Student: How does a binder grip exposed leucines and tryptophans while satisfying the arginines beside them? That is the problem at this site on a G-D-S-L lipolytic protein from Spongiibacter.

The target is: MIYPLSGILLGPVLLAQGRYVRGITPRLPEAAGPRSGQLGDSGQALRLLLVGDSAAAGVGVASQEEALLGQLVAGLAPLRPLHWRLLARSGDTSAQLLARLASESADAADAVVVSIGVNDVLAATGRGRWCNNITEIIRLLRERFAAKHIYFSALPPMHAFPALPQPLRWWLGLRARQLNTELRQLVEPLADCSYVQVPYTLHPAAIAEDGFHPGAAAYREWARYLVDEVGLGRGH

The starting 78-residue minibinder is: DDLIDLDDLTPAERKAFEFMEKVFKELAKLIKKGKMSKKEANAMFDYLFEPIMELPEDEWPEAIKEMDKALEEILKNR

The predicted pose of the binder on its target:
């Protein structure tokens, strides 16, 4: 007789690994500093809105200047006057972001950057619900925030994160792939939306100490790609 | 509550999950017997699954067959 794990199903193993990883992963704070601001003449300003979860909130670096928000501001300020606002919270799923966008005071936004989905993977949000939530987020951004263009950043390639143990890493990678496929299919046909997949090289200096979140170099490359390669802020 | 929702998988994804379960069980046996380290098992898992992840989903059943043969060779040599 040998069942080396005697009737173990992969489901319970993945749950145990998920709990273990959550238990040993340092909880890093969101980046400190202002979450809104302006530079230059307000009458001609590009109105930038960044929304999402912990990555949008700058987990992984000490200040918003080093995070995606600050790096976007630094890249755009030489091009034109800016108003910017960050609406992000660590742990948010797409459903929680949707609820936040429905309840927050709304100002007009020309360009919106959305970074969401890792917590949907962790919460096992179904593909249908993910699509419905993204559709409703687009509707709210159009209607309440008068968004002119919405840029969705793809979920990171979780199957390539060596800090995650197998088989959990492959499972999370599969789920992230599923959500990215649905996201791309939803938004690429829309003239006012873009699906953005930043071509990162993952290496240790680019990742924060928790092994998951971007460090300063990764945030800088993310912002550079949005501004220089995607053209965020042009044509508005 | 559930990290895992198997009902949300396509047939090809379910076959991949079942193969992942088989691989996990077999490599766990080798670790328990002292024939493979955890580091080696992670590398072997990557070896078996990276080709599948890089393919369109409709090619997964055939890729899984190829990787199952690779698994059998690994087990035979241990």

Tutor: Greasy side chains favor burial, while charges need water or polar partners. Every structure and binding effect we discuss is computed, not measured. Swapped residues are the binder's, and the residues they touch are the target's.

Student: The first step swaps Met20 to Tyr, Phe24 to Val and Lys25 to Val in helix 1, and Phe49 to Trp in helix 2. Met20 touches Leu10, Pro167, Trp170 and Trp171; Phe24 touches Leu10, Val13 and Pro167; Lys25 grazes Ile8; Phe49 meets Trp170. Does this weaken binding?

Tutor: Yes, predicted binding is far weaker. No reliable pose emerges, so contacts cannot tell us which swap is responsible.

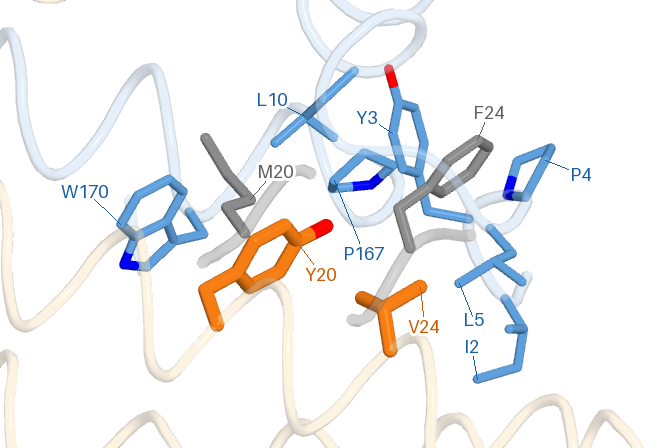
Met20 to Tyr and Phe24 to Val near target Leu10, Pro167 and Trp170, with old side chains gray, new ones orange and target residues blue. The close-ups each come from a single predicted structure, whose polar contacts are dashed; a bond that most other predictions lack is treated as absent in the text.

Student: Met53 in helix 2 lies against His159, Trp170, Gly173 and Leu174. Any penalty from Met53 to Ile?

Tutor: None predicted, and no bonus, so Met stays. Ile keeps His159 and Gly173, and its backbone hydrogen-bonds to Arg177, perhaps offsetting the lost packing.

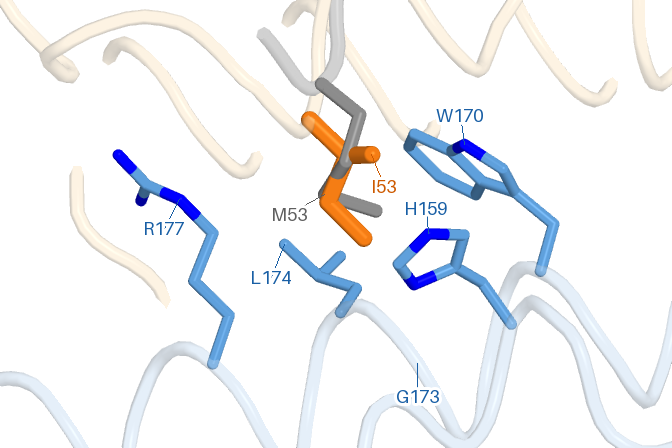
Met53 to Ile near target His159, Gly173 and Arg177.

Student: Leu3, in the opening loop, touches Leu14 and Leu15. In helix 1, Ala16 touches Trp170 and Glu21 touches Leu10. Should Leu3 to Trp, Ala16 to Tyr, Glu21 to Leu and Met53 to Ser go into affinity maturation?

Tutor: No; together they are predicted to undermine binding severely. The binder has no trustworthy placement, leaving the cause unresolved.

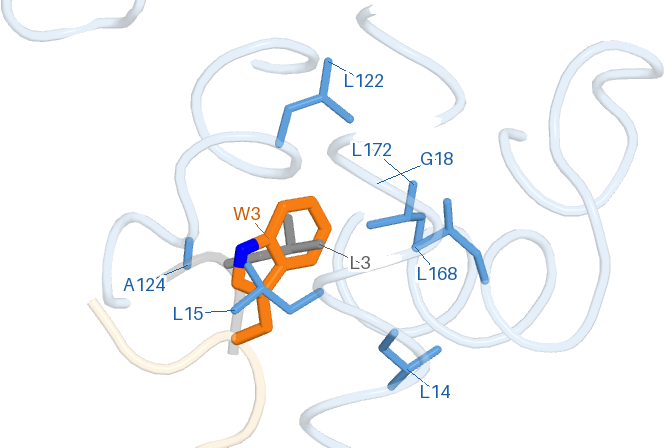
Leu3 to Trp near target Leu14 and Leu15.

Student: Loop residue Asp8 rests against Arg127, hydrogen-bonds with it and forms a salt bridge with Arg175. Is binding increased, decreased or unchanged by Asp8 to Thr?

Tutor: Decreased, in the prediction. Thr keeps only a hydrogen bond from its backbone to Arg127. These arginines probably favor a negatively charged partner.

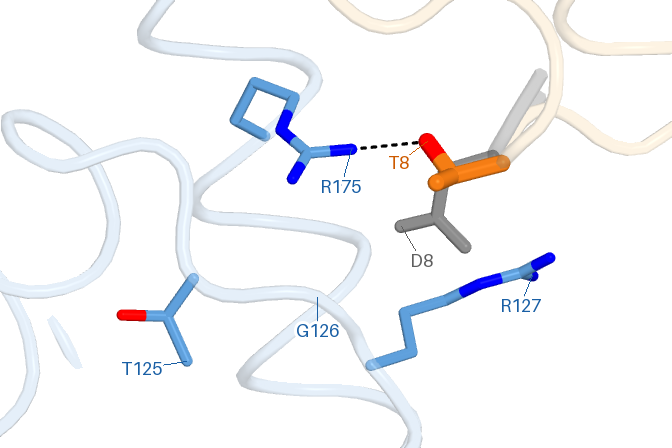
Asp8 to Thr near target Arg127 and Arg175.

Student: Phe24 sits against Leu10, Val13 and Pro167. Would Phe24 to His be preferred over the current lead, still the starting design?

Tutor: Yes, it is predicted to bind better and becomes the current lead. His keeps Leu10 and Val13, trading Pro167 for Tyr3 and Pro4. A smaller, more polar ring may suit the target's N-terminal stretch.

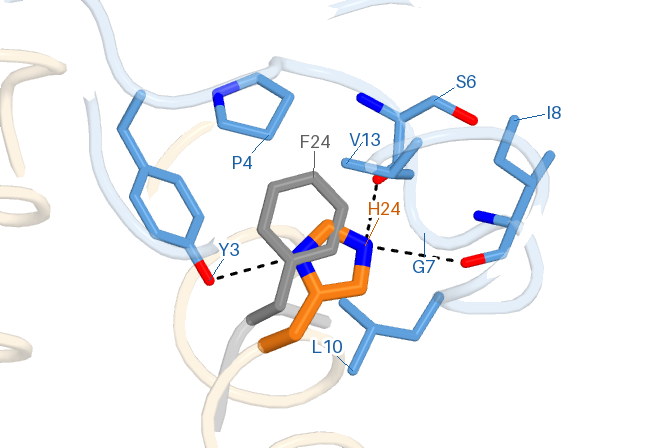
Phe24 to His near target Tyr3, Pro4, Leu10 and Val13.

Student: Ala41 in helix 2 touches Tyr3. Does Ala41 to Tyr make a weaker binder?

Tutor: No, a stronger one by prediction, and it carries forward. Tyr reaches Leu5, Gln166 and Pro167, plausibly bridging target segments that a methyl group cannot span. Binder His24 also gains Leu5, and binder Leu3 gains a backbone hydrogen bond to Trp171.

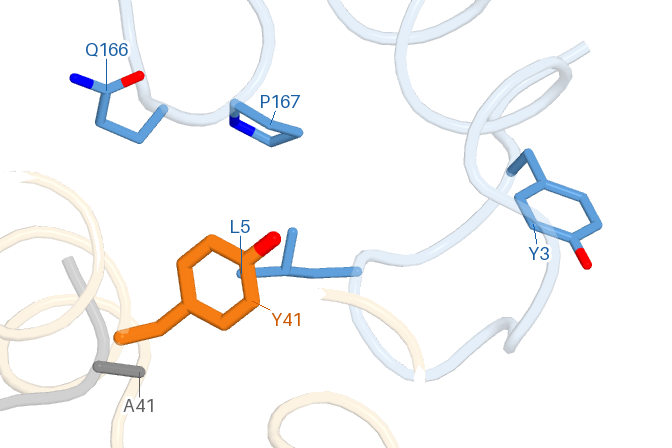
Ala41 to Tyr near target Leu5, Gln166 and Pro167.

Student: Next come Leu3 to Phe, Ala16 to Phe, Phe17 to Tyr and Glu50 to Ala. Leu3 contacts Leu14, Leu15 and Trp171, and Ala16 meets Trp170. Phe17 in helix 1 touches Leu10 and Trp171, while Glu50 in helix 2 grazes Trp170. Any penalty?

Tutor: None; it's a predicted bonus, and all four join the current lead. Phe3 adds packing against Leu168, Trp171 and Leu172. Phe16 meets Leu174, Tyr17 keeps the old partners, and Ala50 settles against Trp170. Broader hydrophobic coverage may outweigh some contacts lost elsewhere, but no single swap can take the credit.

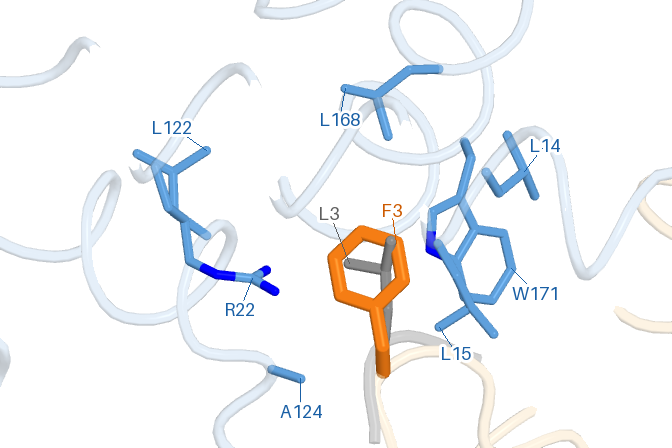
Leu3 to Phe near target Leu14, Leu15, Leu168 and Trp171.

Student: Phe45 in helix 2 covers Gln166, Pro167 and Trp170. Should Phe45 to Ile go into affinity maturation?

Tutor: It's optional; modelled binding seems unaffected, and Phe stays. Ile reaches the same partners, suggesting that hydrophobic bulk suffices without a ring.

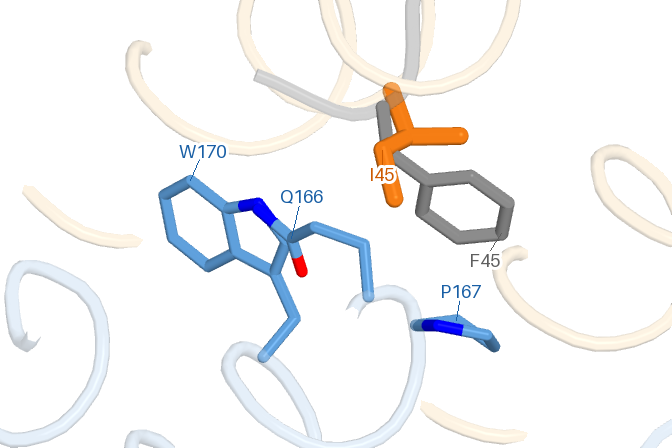
Phe45 to Ile near target Gln166, Pro167 and Trp170.

Student: Met20 nestles among Leu10, Pro167, Trp170 and Trp171. How would you classify the effect of Met20 to Asn?

Tutor: Predicted binding is decreased. Asn hydrogen-bonds to the Pro167 backbone but loses the packing, and the pose shifts. A short amide probably cannot replace a flexible, greasy chain in such nonpolar surroundings.

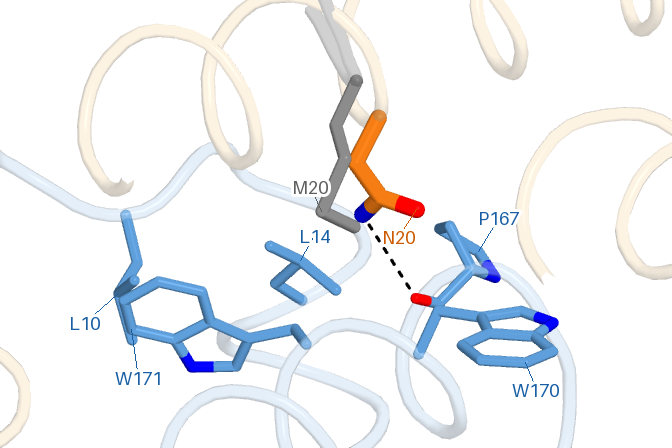
Met20 to Asn near target Leu10, Pro167, Trp170 and Trp171.

Student: Loop residue Asp2 only brushes Ala124. Would Asp2 to Glu be preferred over the current lead?

Tutor: No; neither is predicted to bind better. Glu brushes Ala124 too, so lengthening this peripheral acid apparently changes little.

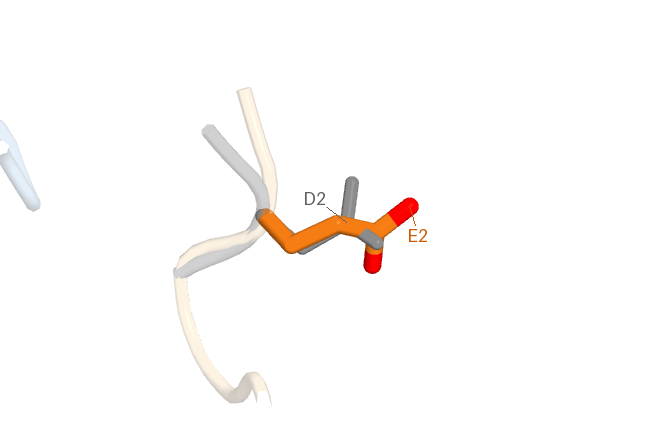
Asp2 to Glu, with no target residue near enough to draw.

Student: Binder Leu9, in the opening loop, touches Trp171; Glu21 touches Leu10; Phe49 touches Trp170; Glu57 in helix 3 grazes Arg177. Do Leu9 to Val, Glu21 to Tyr, Phe49 to Met and Glu57 to Asp weaken binding?

Tutor: Yes, predicted binding is much weaker. Tyr21 reaches target Ser6, Leu9 and Leu10, Met49 keeps Trp170, and Asp57 forms a salt bridge with Arg177. But Val9 has no stable contact, the pose shifts, and binder Phe3 loses Leu168 and Leu172. The new contacts may not repay a loosened loop.

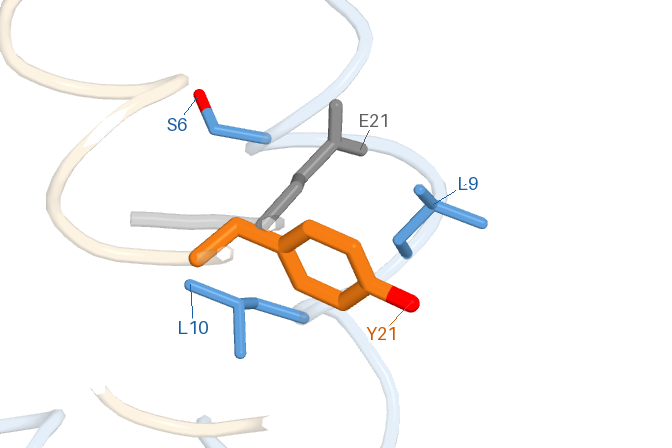
Glu21 to Tyr near target Ser6, Leu9 and Leu10.

Student: Tyr17 lies against Leu10 and Trp171. Any penalty from reverting Tyr17 to Phe?

Tutor: None computed, and no bonus either, so Tyr stays. Phe keeps both partners and adds Leu14. The hydroxyl therefore looks dispensable.

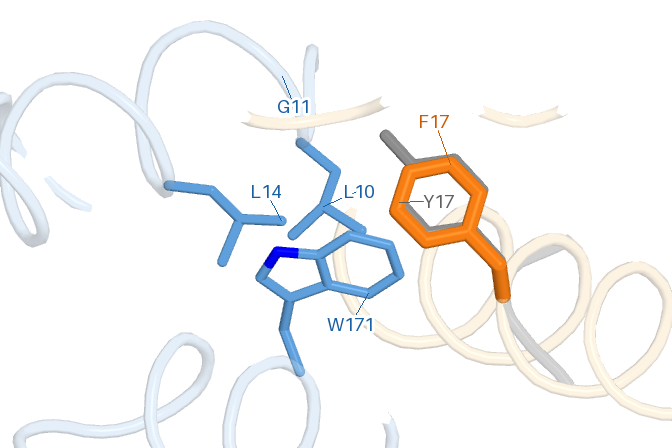
Tyr17 to Phe near target Leu10, Leu14 and Trp171.

Student: In the opening loop, Asp1 hydrogen-bonds to the Gly126 backbone, Phe3 sits in the leucine cluster beside Trp171, and Thr10 skims Arg127. Ala50 touches Trp170. Should Asp1 to Leu, Phe3 to Val, Thr10 to Trp and Ala50 to Phe go into affinity maturation?

Tutor: No; they seem to undermine modelled binding. Leu1 finds Leu14 and Trp171, Trp10 covers a patch including Arg127 and Gln178, and Phe50 adds His159. However, Val3 hardly reaches the target, and binder Glu13 loses its salt bridge to Arg127. Either loss could contribute.

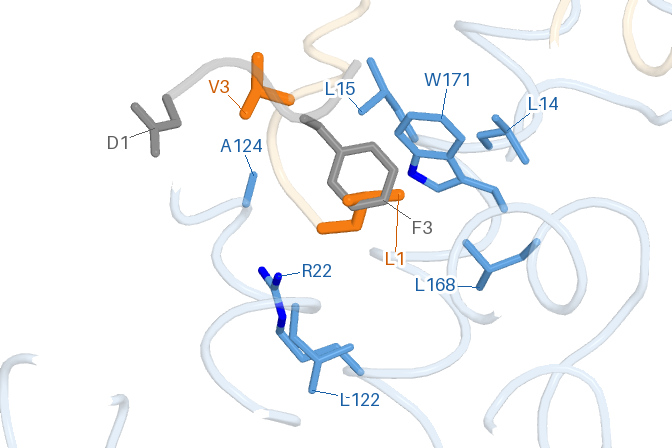
Phe3 to Val and Asp1 to Leu near target Leu14, Leu15 and Trp171.

Student: Met20 occupies its nonpolar patch, Tyr41 spans Leu5, Gln166 and Pro167, Met53 touches His159 and Trp170, and Trp60 in helix 3 covers Leu174 and Arg177. How do you classify Met20 to Phe, Tyr41 to Ala, Met53 to Tyr and Trp60 to Tyr?

Tutor: Predicted binding is greatly decreased. Phe20 loses Pro167 and Trp171, Ala41 merely grazes Tyr3, and Tyr60 trades its packing for a hydrogen bond to Arg177, although Tyr53 gains contacts. Undoing the helpful Tyr41 probably contributes, but its share is unknown.

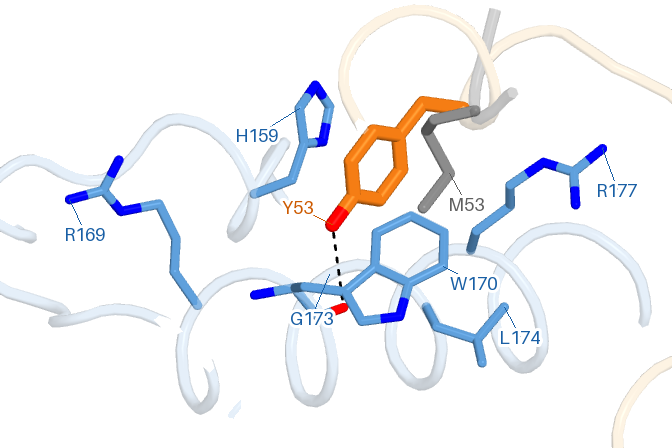
Met53 to Tyr near target His159, Trp170, Gly173 and Arg177.

Student: Asp8 engages Arg127, Arg175 and Gln178, while binder Leu9 and Tyr17 both touch Trp171. His24 now lies along target Leu5, Ile8, Leu9 and Leu10, hydrogen-bonding to the Gly7 backbone. Would a variant with Asp8 to Trp, Leu9 to Tyr, Tyr17 to Ser and His24 to Met be preferred?

Tutor: No, the current lead is predicted to bind far better. Tyr9 keeps Trp171 and adds Arg175, but Trp8 only leans on Arg127, Ser17 scarcely touches anything, and Met24 lacks the Gly7 bond. The pose shifts, perhaps because polar anchors and aromatic packing disappear together.

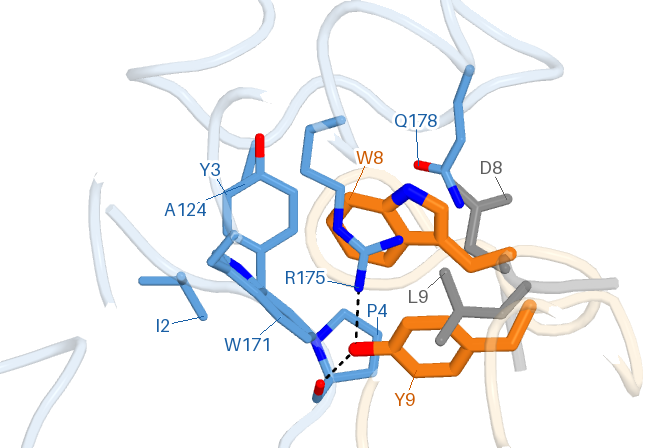
Asp8 to Trp and Leu9 to Tyr near target Trp171, Arg175 and Gln178.

Student: Asp1 bonds to Gly126, binder Leu9 touches Trp171, Phe49 touches Trp170, and Trp60 covers Leu174 and Arg177. Do Asp1 to His, Leu9 to Phe, Phe49 to Trp and Trp60 to Lys make a weaker binder?

Tutor: No, predicted binding is about unchanged, and the current lead stands. His1 and Lys60 make no lasting contact, while Phe9 adds Leu174, Arg175 and Gln178, and Trp49 adds His159. Gains and losses may cancel.

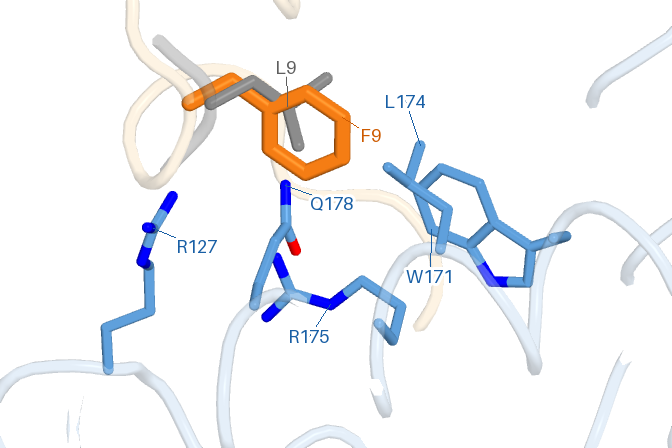
Leu9 to Phe near target Trp171, Leu174, Arg175 and Gln178.

Student: Which design comes out best overall?

Tutor: The one carrying Leu3 to Phe, Ala16 to Phe, Phe17 to Tyr, Phe24 to His, Ala41 to Tyr and Glu50 to Ala. It is predicted to bind far better than the start, with a confidently modelled interface.

Its sequence is: DDFIDLDDLTPAERKFYEFMEKVHKELAKLIKKGKMSKKEYNAMFDYLFAPIMELPEDEWPEAIKEMDKALEEILKNR

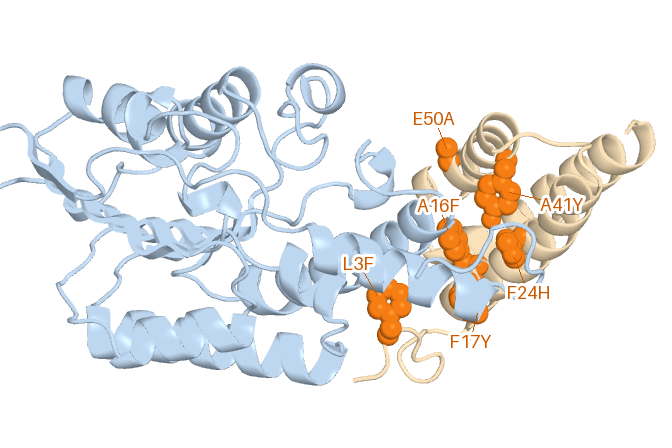
The final complex, with the target pale blue, the binder pale orange and side chains that differ from the start as orange spheres.

Student: So what does this target want from a binder?

Tutor: The predictions favor a hydrophobic face with polar anchors. Single swaps give the clearest support: on the binder, acidic Asp8 for the target's arginines, greasy Met20 for Trp170 and Trp171, His24's polar ring for the N-terminal loop, and large Tyr41 for Leu5 and Pro167.

Grouped swaps suggest, less firmly, keeping Phe3 in the leucine cluster, Leu or Phe at binder position 9, and a ring at 17, where Phe and Tyr serve alike. Positions 45 and 53 tolerate Ile. The predictions disfavor removing the charge at 8 or putting a short polar residue at 20, and they caution against shrinking 3 or 41, even when other swaps add contacts.